# Editing a minibinder against a DUF192 domain-containing protein

The target was a bacterial DUF192 domain-containing protein.

Target sequence: MRLLYNDKEIVLYECKSFFSRLKGFMFTKNIDKALLFDRCNSIHTFFMKENIDVIMCDKDNNILYYYKDLGKNKVILPKKNVRKVFETPSNYFDIEIGKKMIISEN

Starting binder: NLLARRIARFVDRVLPELAKMNKKNNGKFEEVYRELESLVKQLKAASSEEEQEKIIKKIAKVMARLIALVEELEAAEEN

All structures and changes in binding described here came from computation, not measurement.

## Phe10→Thr and Met21→Phe

Both edits were in the binder's first helix, where Phe10 lay against the target's Leu22, His44, Phe46 and Phe47, and Met21 touched its Phe19. With both applied, binding was predicted to stay flat, so the starting sequence remained the working design.

Thr10 only grazed the target's Leu22 and Phe46, while Phe21 kept the Phe19 contact. The binder's Val14 and Met63 picked up the target's Phe18 and Leu22, respectively, which may have compensated for the lost ring.

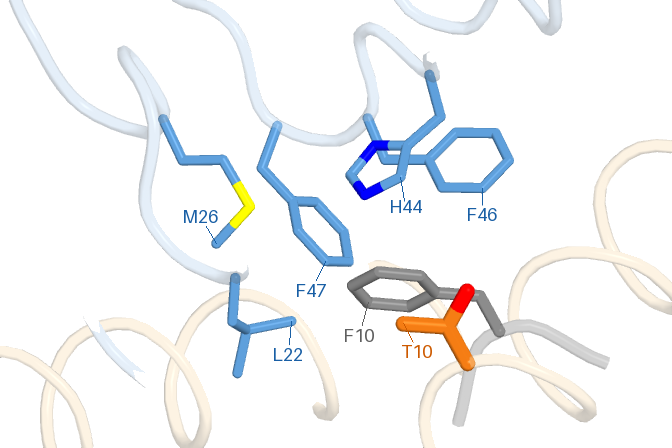
Phe10→Thr, with the old side chain gray, the new one orange, and target residues Leu22, Met26, His44, Phe46 and Phe47 blue. Only one of the repeated predictions is pictured each time, with dashes for its possible hydrogen bonds; the discussion ignores those that don't recur across predictions.

## Arg6→Gln and Ala60→Gly

The binder's Arg6, in helix 1, rested on the target's Phe46 and Val75, and Ala60, in helix 3, met its Phe47. Scoring the pair suggested better binding, and this variant became the working design.

Gln6 kept both partners, and Gly60 just brushed the target's Phe27 and Phe47. A neutral side chain might suit that greasy patch better, or losing a methyl might have eased the fit. The contacts did not settle it, and neither edit was tested alone.

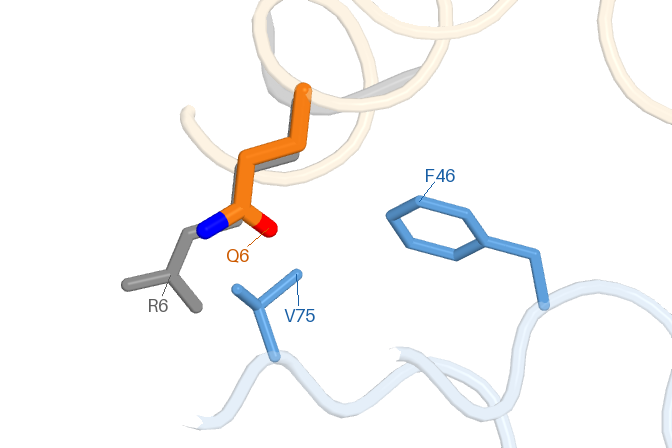
Arg6→Gln beside target Phe46 and Val75.

## Ala64→Tyr and Ile67→Phe

In binder helix 3, Ala64 touched the target's Phe27, and Ile67 touched its Lys23 and Phe27. Against the working design, this variant was predicted to be a better binder, and both edits were carried forward.

Tyr64 stayed on Phe27, while Phe67 spanned the target's Leu22, Lys23, Met26 and Phe27. The binder's Ile56 and Ile59 also reached the target's Phe47. The rings probably covered more hydrophobic surface, though the credit belonged to the pair.

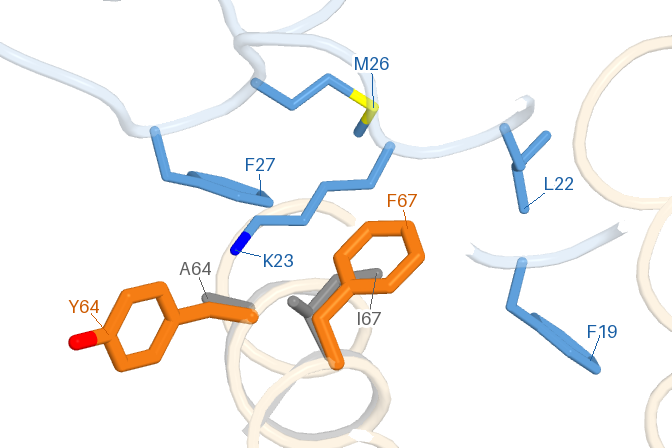
Ile67→Phe and Ala64→Tyr with target Phe19, Leu22, Lys23, Met26 and Phe27.

## Leu66→Phe

Leu66, also in binder helix 3, leaned on the target's Phe19. With phenylalanine there, predicted binding went down, and the edit was dropped.

Phe66 found no additional partner, and the binder's Ile56 lost the target's Phe47. The bulkier ring may have nudged the helix out of its preferred position.

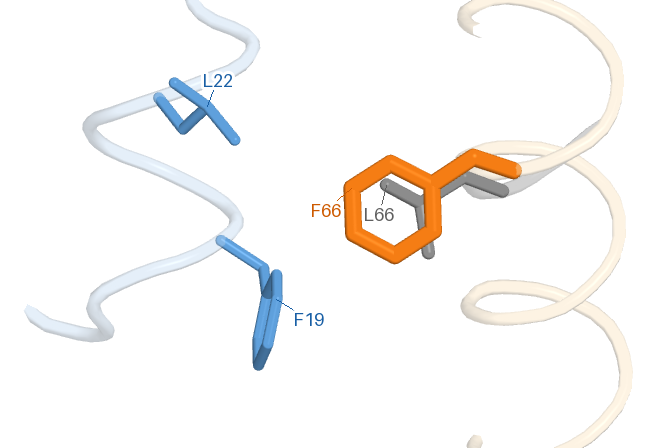
Leu66→Phe near target Phe19 and Leu22.

## Glu71→Ala and Glu74→Asp

Late in binder helix 3, Glu71 formed a salt bridge with the target's Lys23, while Glu74 had no lasting partner on the target. The calculation suggested unchanged binding, so the working design stood.

Neither new residue held on to the target. The salt bridge apparently contributed little, as is common when water competes for exposed charges.

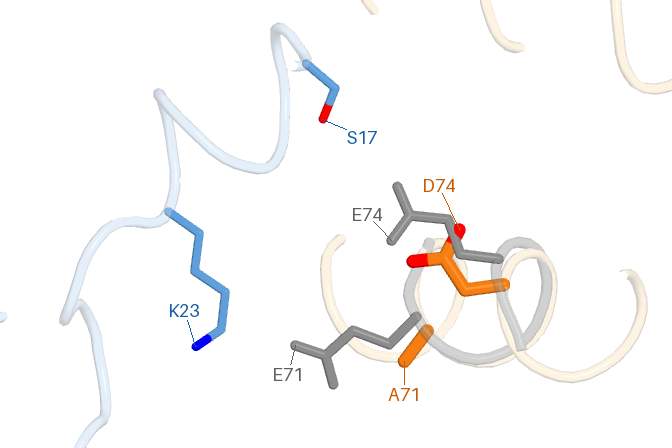
Glu71→Ala and Glu74→Asp with target Ser17 and Lys23.

## Val14→Ala and Glu74→Asp

Val14, in binder helix 1, touched the target's Leu22, and Glu74 sat clear of the interface. This variant was predicted to bind about as well as the working design and was not kept.

Ala14 met the target's Phe18 instead, the binder's Glu17 gained the target's Phe19, and Asp74 stayed unengaged. These small rearrangements may have evened out.

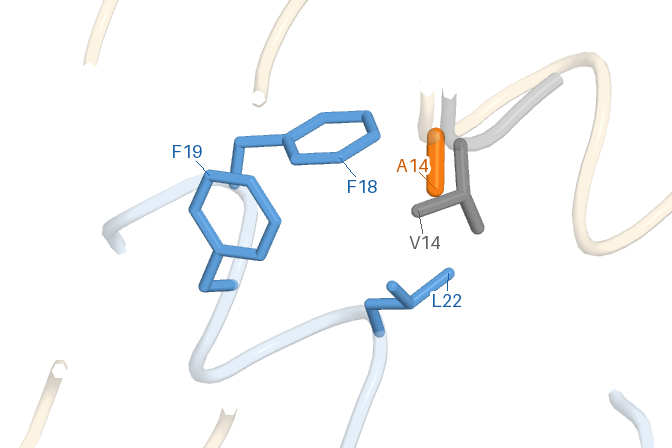
Val14→Ala near target Phe18, Phe19 and Leu22.

## Glu71→Asp

This edit shortened the binder's acid that paired with the target's Lys23. With it applied, computed binding stayed level, and glutamate was retained.

Asp71 still made the salt bridge, so either length appeared to serve.

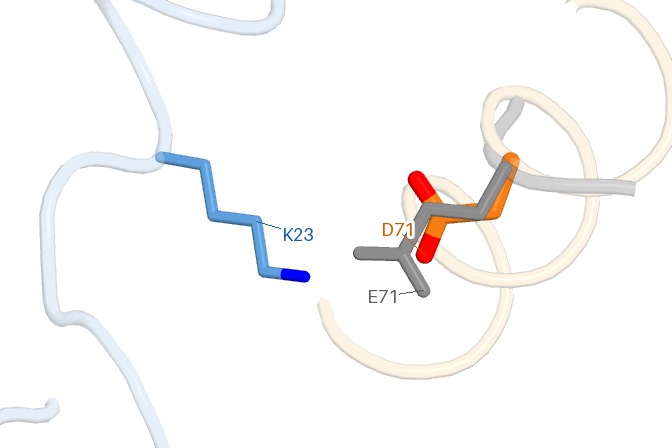
Glu71→Asp beside target Lys23.

## Met63→Phe

In the working design, Met63 of helix 3 touched only the target's Phe27. Scoring the edit pointed to stronger binding, and Phe63 joined the working design.

The ring contacted the target's Leu22, Met26, Phe27 and Phe47. The binder's Met21 gained the target's Phe18 and its Phe29 gained Phe19, although its Ile7 lost Phe47. A broad, rigid side chain likely filled this hydrophobic hollow better than flexible methionine.

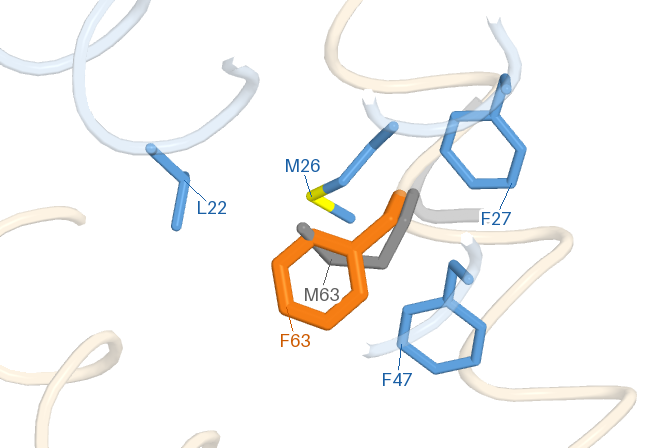
Met63→Phe among target Leu22, Met26, Phe27 and Phe47.

## Phe29→Arg and Phe63→His

Phe29, in binder helix 2, touched the target's Phe19, and Phe63 sat among its Leu22, Met26, Phe27 and Phe47. Compared with the working design, this variant was predicted to be a far poorer binder and was discarded.

Arg29 left the interface, His63 kept only Phe27, and the salt bridge from binder Glu71 to target Lys23 disappeared. A smaller, polar ring plausibly suited the hollow badly, but the arginine could also have contributed.

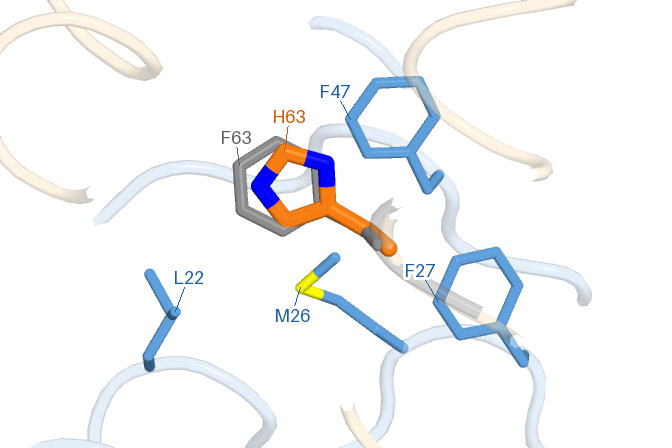
Phe63→His with target Leu22, Met26, Phe27 and Phe47.

## Phe29→His and Ile56→Phe

The binder's Phe29 met the target's Phe19, and Ile56, in helix 3, met its Phe47. With both replaced, binding was expected to fall sharply, so neither edit was kept.

His29 lost its contact, while Phe56 reached the target's Phe47 and Asn73. The binder's Gln6, Met21 and Phe63 lost the target's Phe46, Phe18 and Leu22, respectively. Crowding at 56 or polarity at 29 may have shifted the whole bundle.

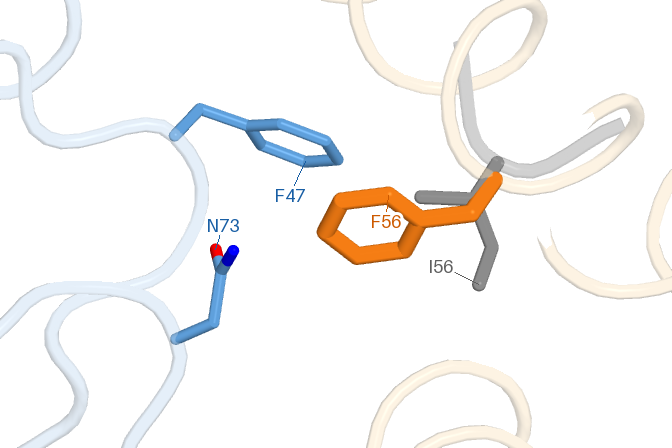
Ile56→Phe near target Phe47 and Asn73.

## Ile7→Pro

Ile7, in binder helix 1, rested against the target's Phe46. The calculation indicated much poorer binding, and the edit was rejected.

Pro7 still touched Phe46, but the binder's Leu3 lost both that residue and the target's Asn73. Proline cannot donate a backbone hydrogen bond, so it probably distorted the start of the helix.

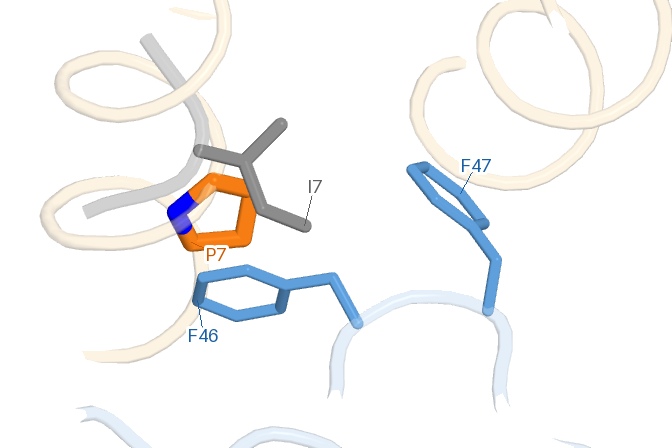
Ile7→Pro beside target Phe46 and Phe47.

## Val32→Ile and Glu71→Asp

Val32, in binder helix 2, had no regular contact with the target, while Glu71 paired with the target's Lys23. Against the working design, the pair left predicted binding essentially unchanged and was not adopted.

Ile32 remained outside the interface, and this time Asp71 only skimmed Lys23, again suggesting a dispensable salt bridge.

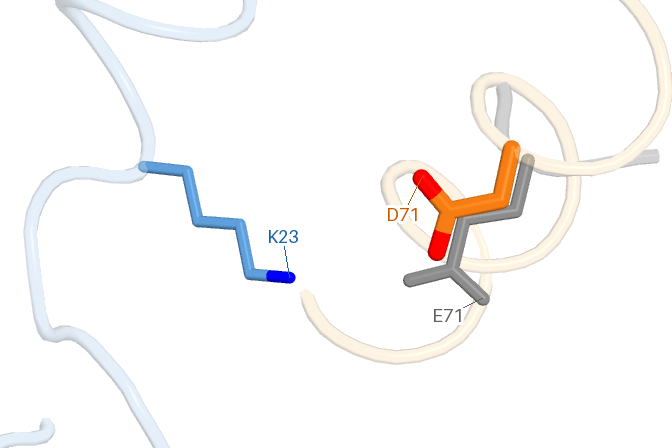
Glu71→Asp with target Lys23.

## Phe67→Tyr

This edit added a hydroxyl to the binder ring that covered the target's Leu22, Lys23, Met26 and Phe27. With it applied, modelled binding dropped steeply, and Phe67 stayed.

Tyr67 lay against the target's Phe19 and Lys23 and hydrogen-bonded to their backbone, but gave up Leu22, Met26 and Phe27. The binder's Met21, Phe29 and Phe63 lost contacts too, while its Ile7 and Glu17 gained some. Satisfying the hydroxyl seemingly pulled the ring off its hydrophobic seat, a cost the hydrogen bonding did not repay.

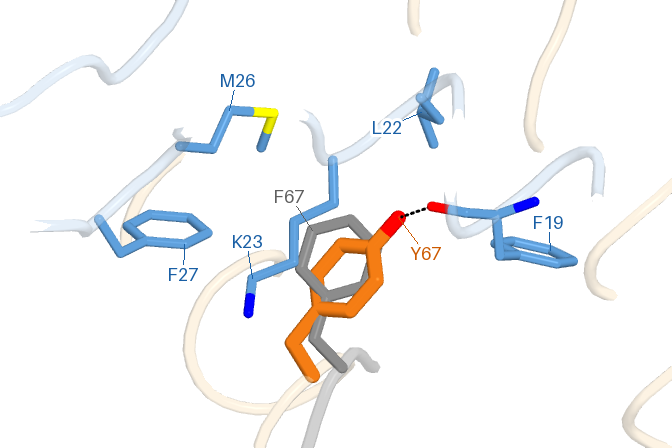
Phe67→Tyr among target Phe19, Leu22, Lys23, Met26 and Phe27.

## Arg13→Glu

Arg13, in binder helix 1, had no persistent partner on the target. Scoring this charge reversal suggested similar binding, and the working design was left alone.

Glu13 was equally detached, which likely explained why its charge mattered little.

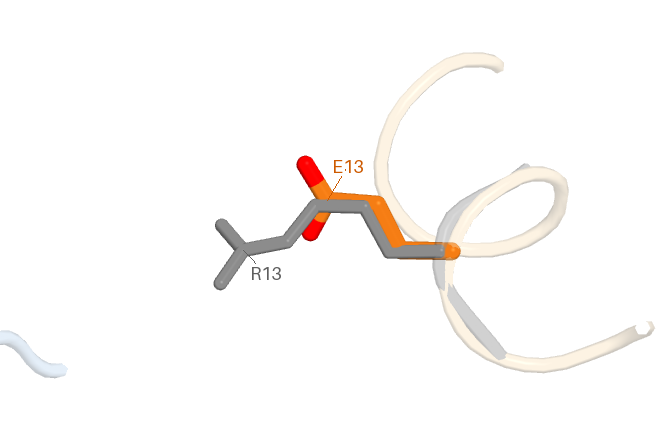
Arg13→Glu, with no target residue close enough to be drawn.

## Phe10→Leu and Phe29→Leu

The binder's Phe10 touched the target's Leu22, His44 and Phe46, and Phe29 touched its Phe19. This variant was predicted to match the working design, which kept both phenylalanines.

Leu10 retained only Leu22, and Leu29 lost the target altogether. The binder's Ile7, Val14 and Glu17 gained contacts, while its Met21, Ile59 and Phe63 lost some. Position 29 thus seemed not to need its Phe19 contact, so the earlier drops with arginine and histidine more likely reflected their polarity or the accompanying edits.

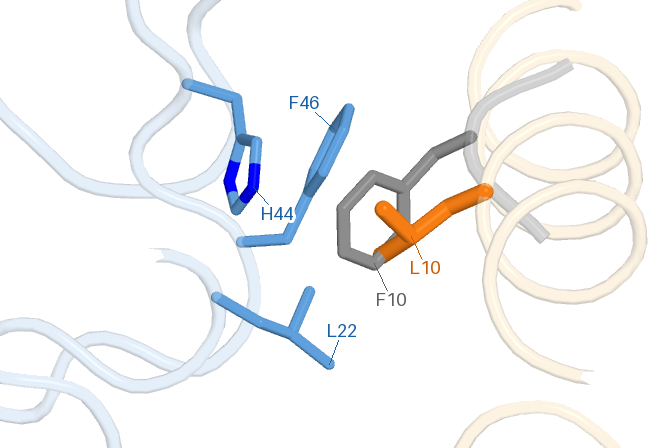
Phe10→Leu near target Leu22, His44 and Phe46.

## Glu17→Ile and Leu66→Gln

Glu17, in binder helix 1, lay against the target's Phe18, and Leu66 against its Phe19. With both edits applied, predicted binding went down, and the variant was set aside.

Each new residue kept the same partner, so the contacts offered no explanation. A polar amide may have suited Phe19 less than leucine did, but Ile17 could not be ruled out.

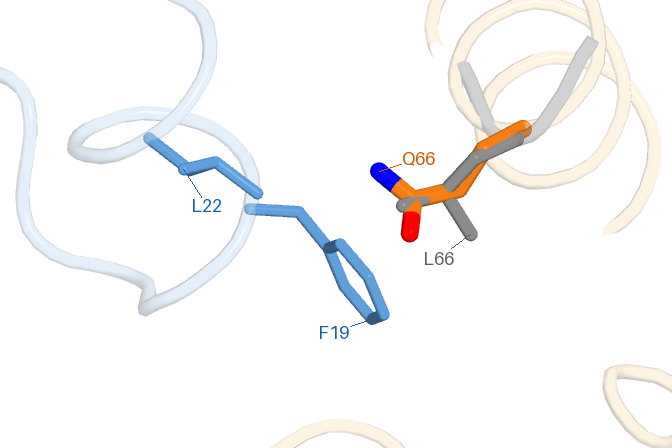
Leu66→Gln beside target Phe19 and Leu22.

## The best design and what the target wants

The best design carried Arg6→Gln, Ala60→Gly, Met63→Phe, Ala64→Tyr and Ile67→Phe. It was predicted to bind far better than the start, with a confidently modelled interface.

Final binder: NLLARQIARFVDRVLPELAKMNKKNNGKFEEVYRELESLVKQLKAASSEEEQEKIIKKIGKVFYRLFALVEELEAAEEN

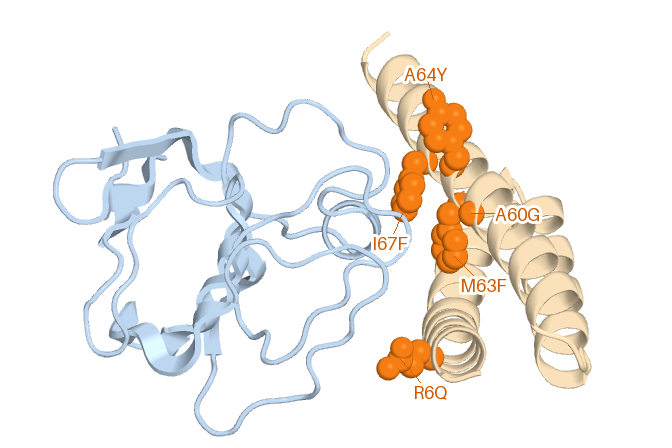
The final complex, with the target pale blue, the binder pale orange, and side chains that differ from the start as orange spheres.

The predictions favored hydrophobic coverage of the target's Leu22, Met26, Phe27 and Phe47 by binder helix 3. Phenylalanine at binder positions 63 and 67 had the clearest support. Tyr64, Gln6 and Gly60 were favored only as members of paired edits. Leucine was the best residue tried at 66, facing the target's Phe19, and an unbroken helix 1 appeared necessary to hold the binder's Leu3 against the target's Phe46 and Asn73.

Binder positions 10, 13, 14, 21, 32, 71 and 74 tolerated the replacements tried, mostly in pairs, and the salt bridge to the target's Lys23 looked optional. The predictions argued against tyrosine at 67, phenylalanine at 66 and proline at 7. With less certainty, since each came with another edit, they also disfavored polar residues at 29, 63 and 66, phenylalanine at 56 and isoleucine at 17.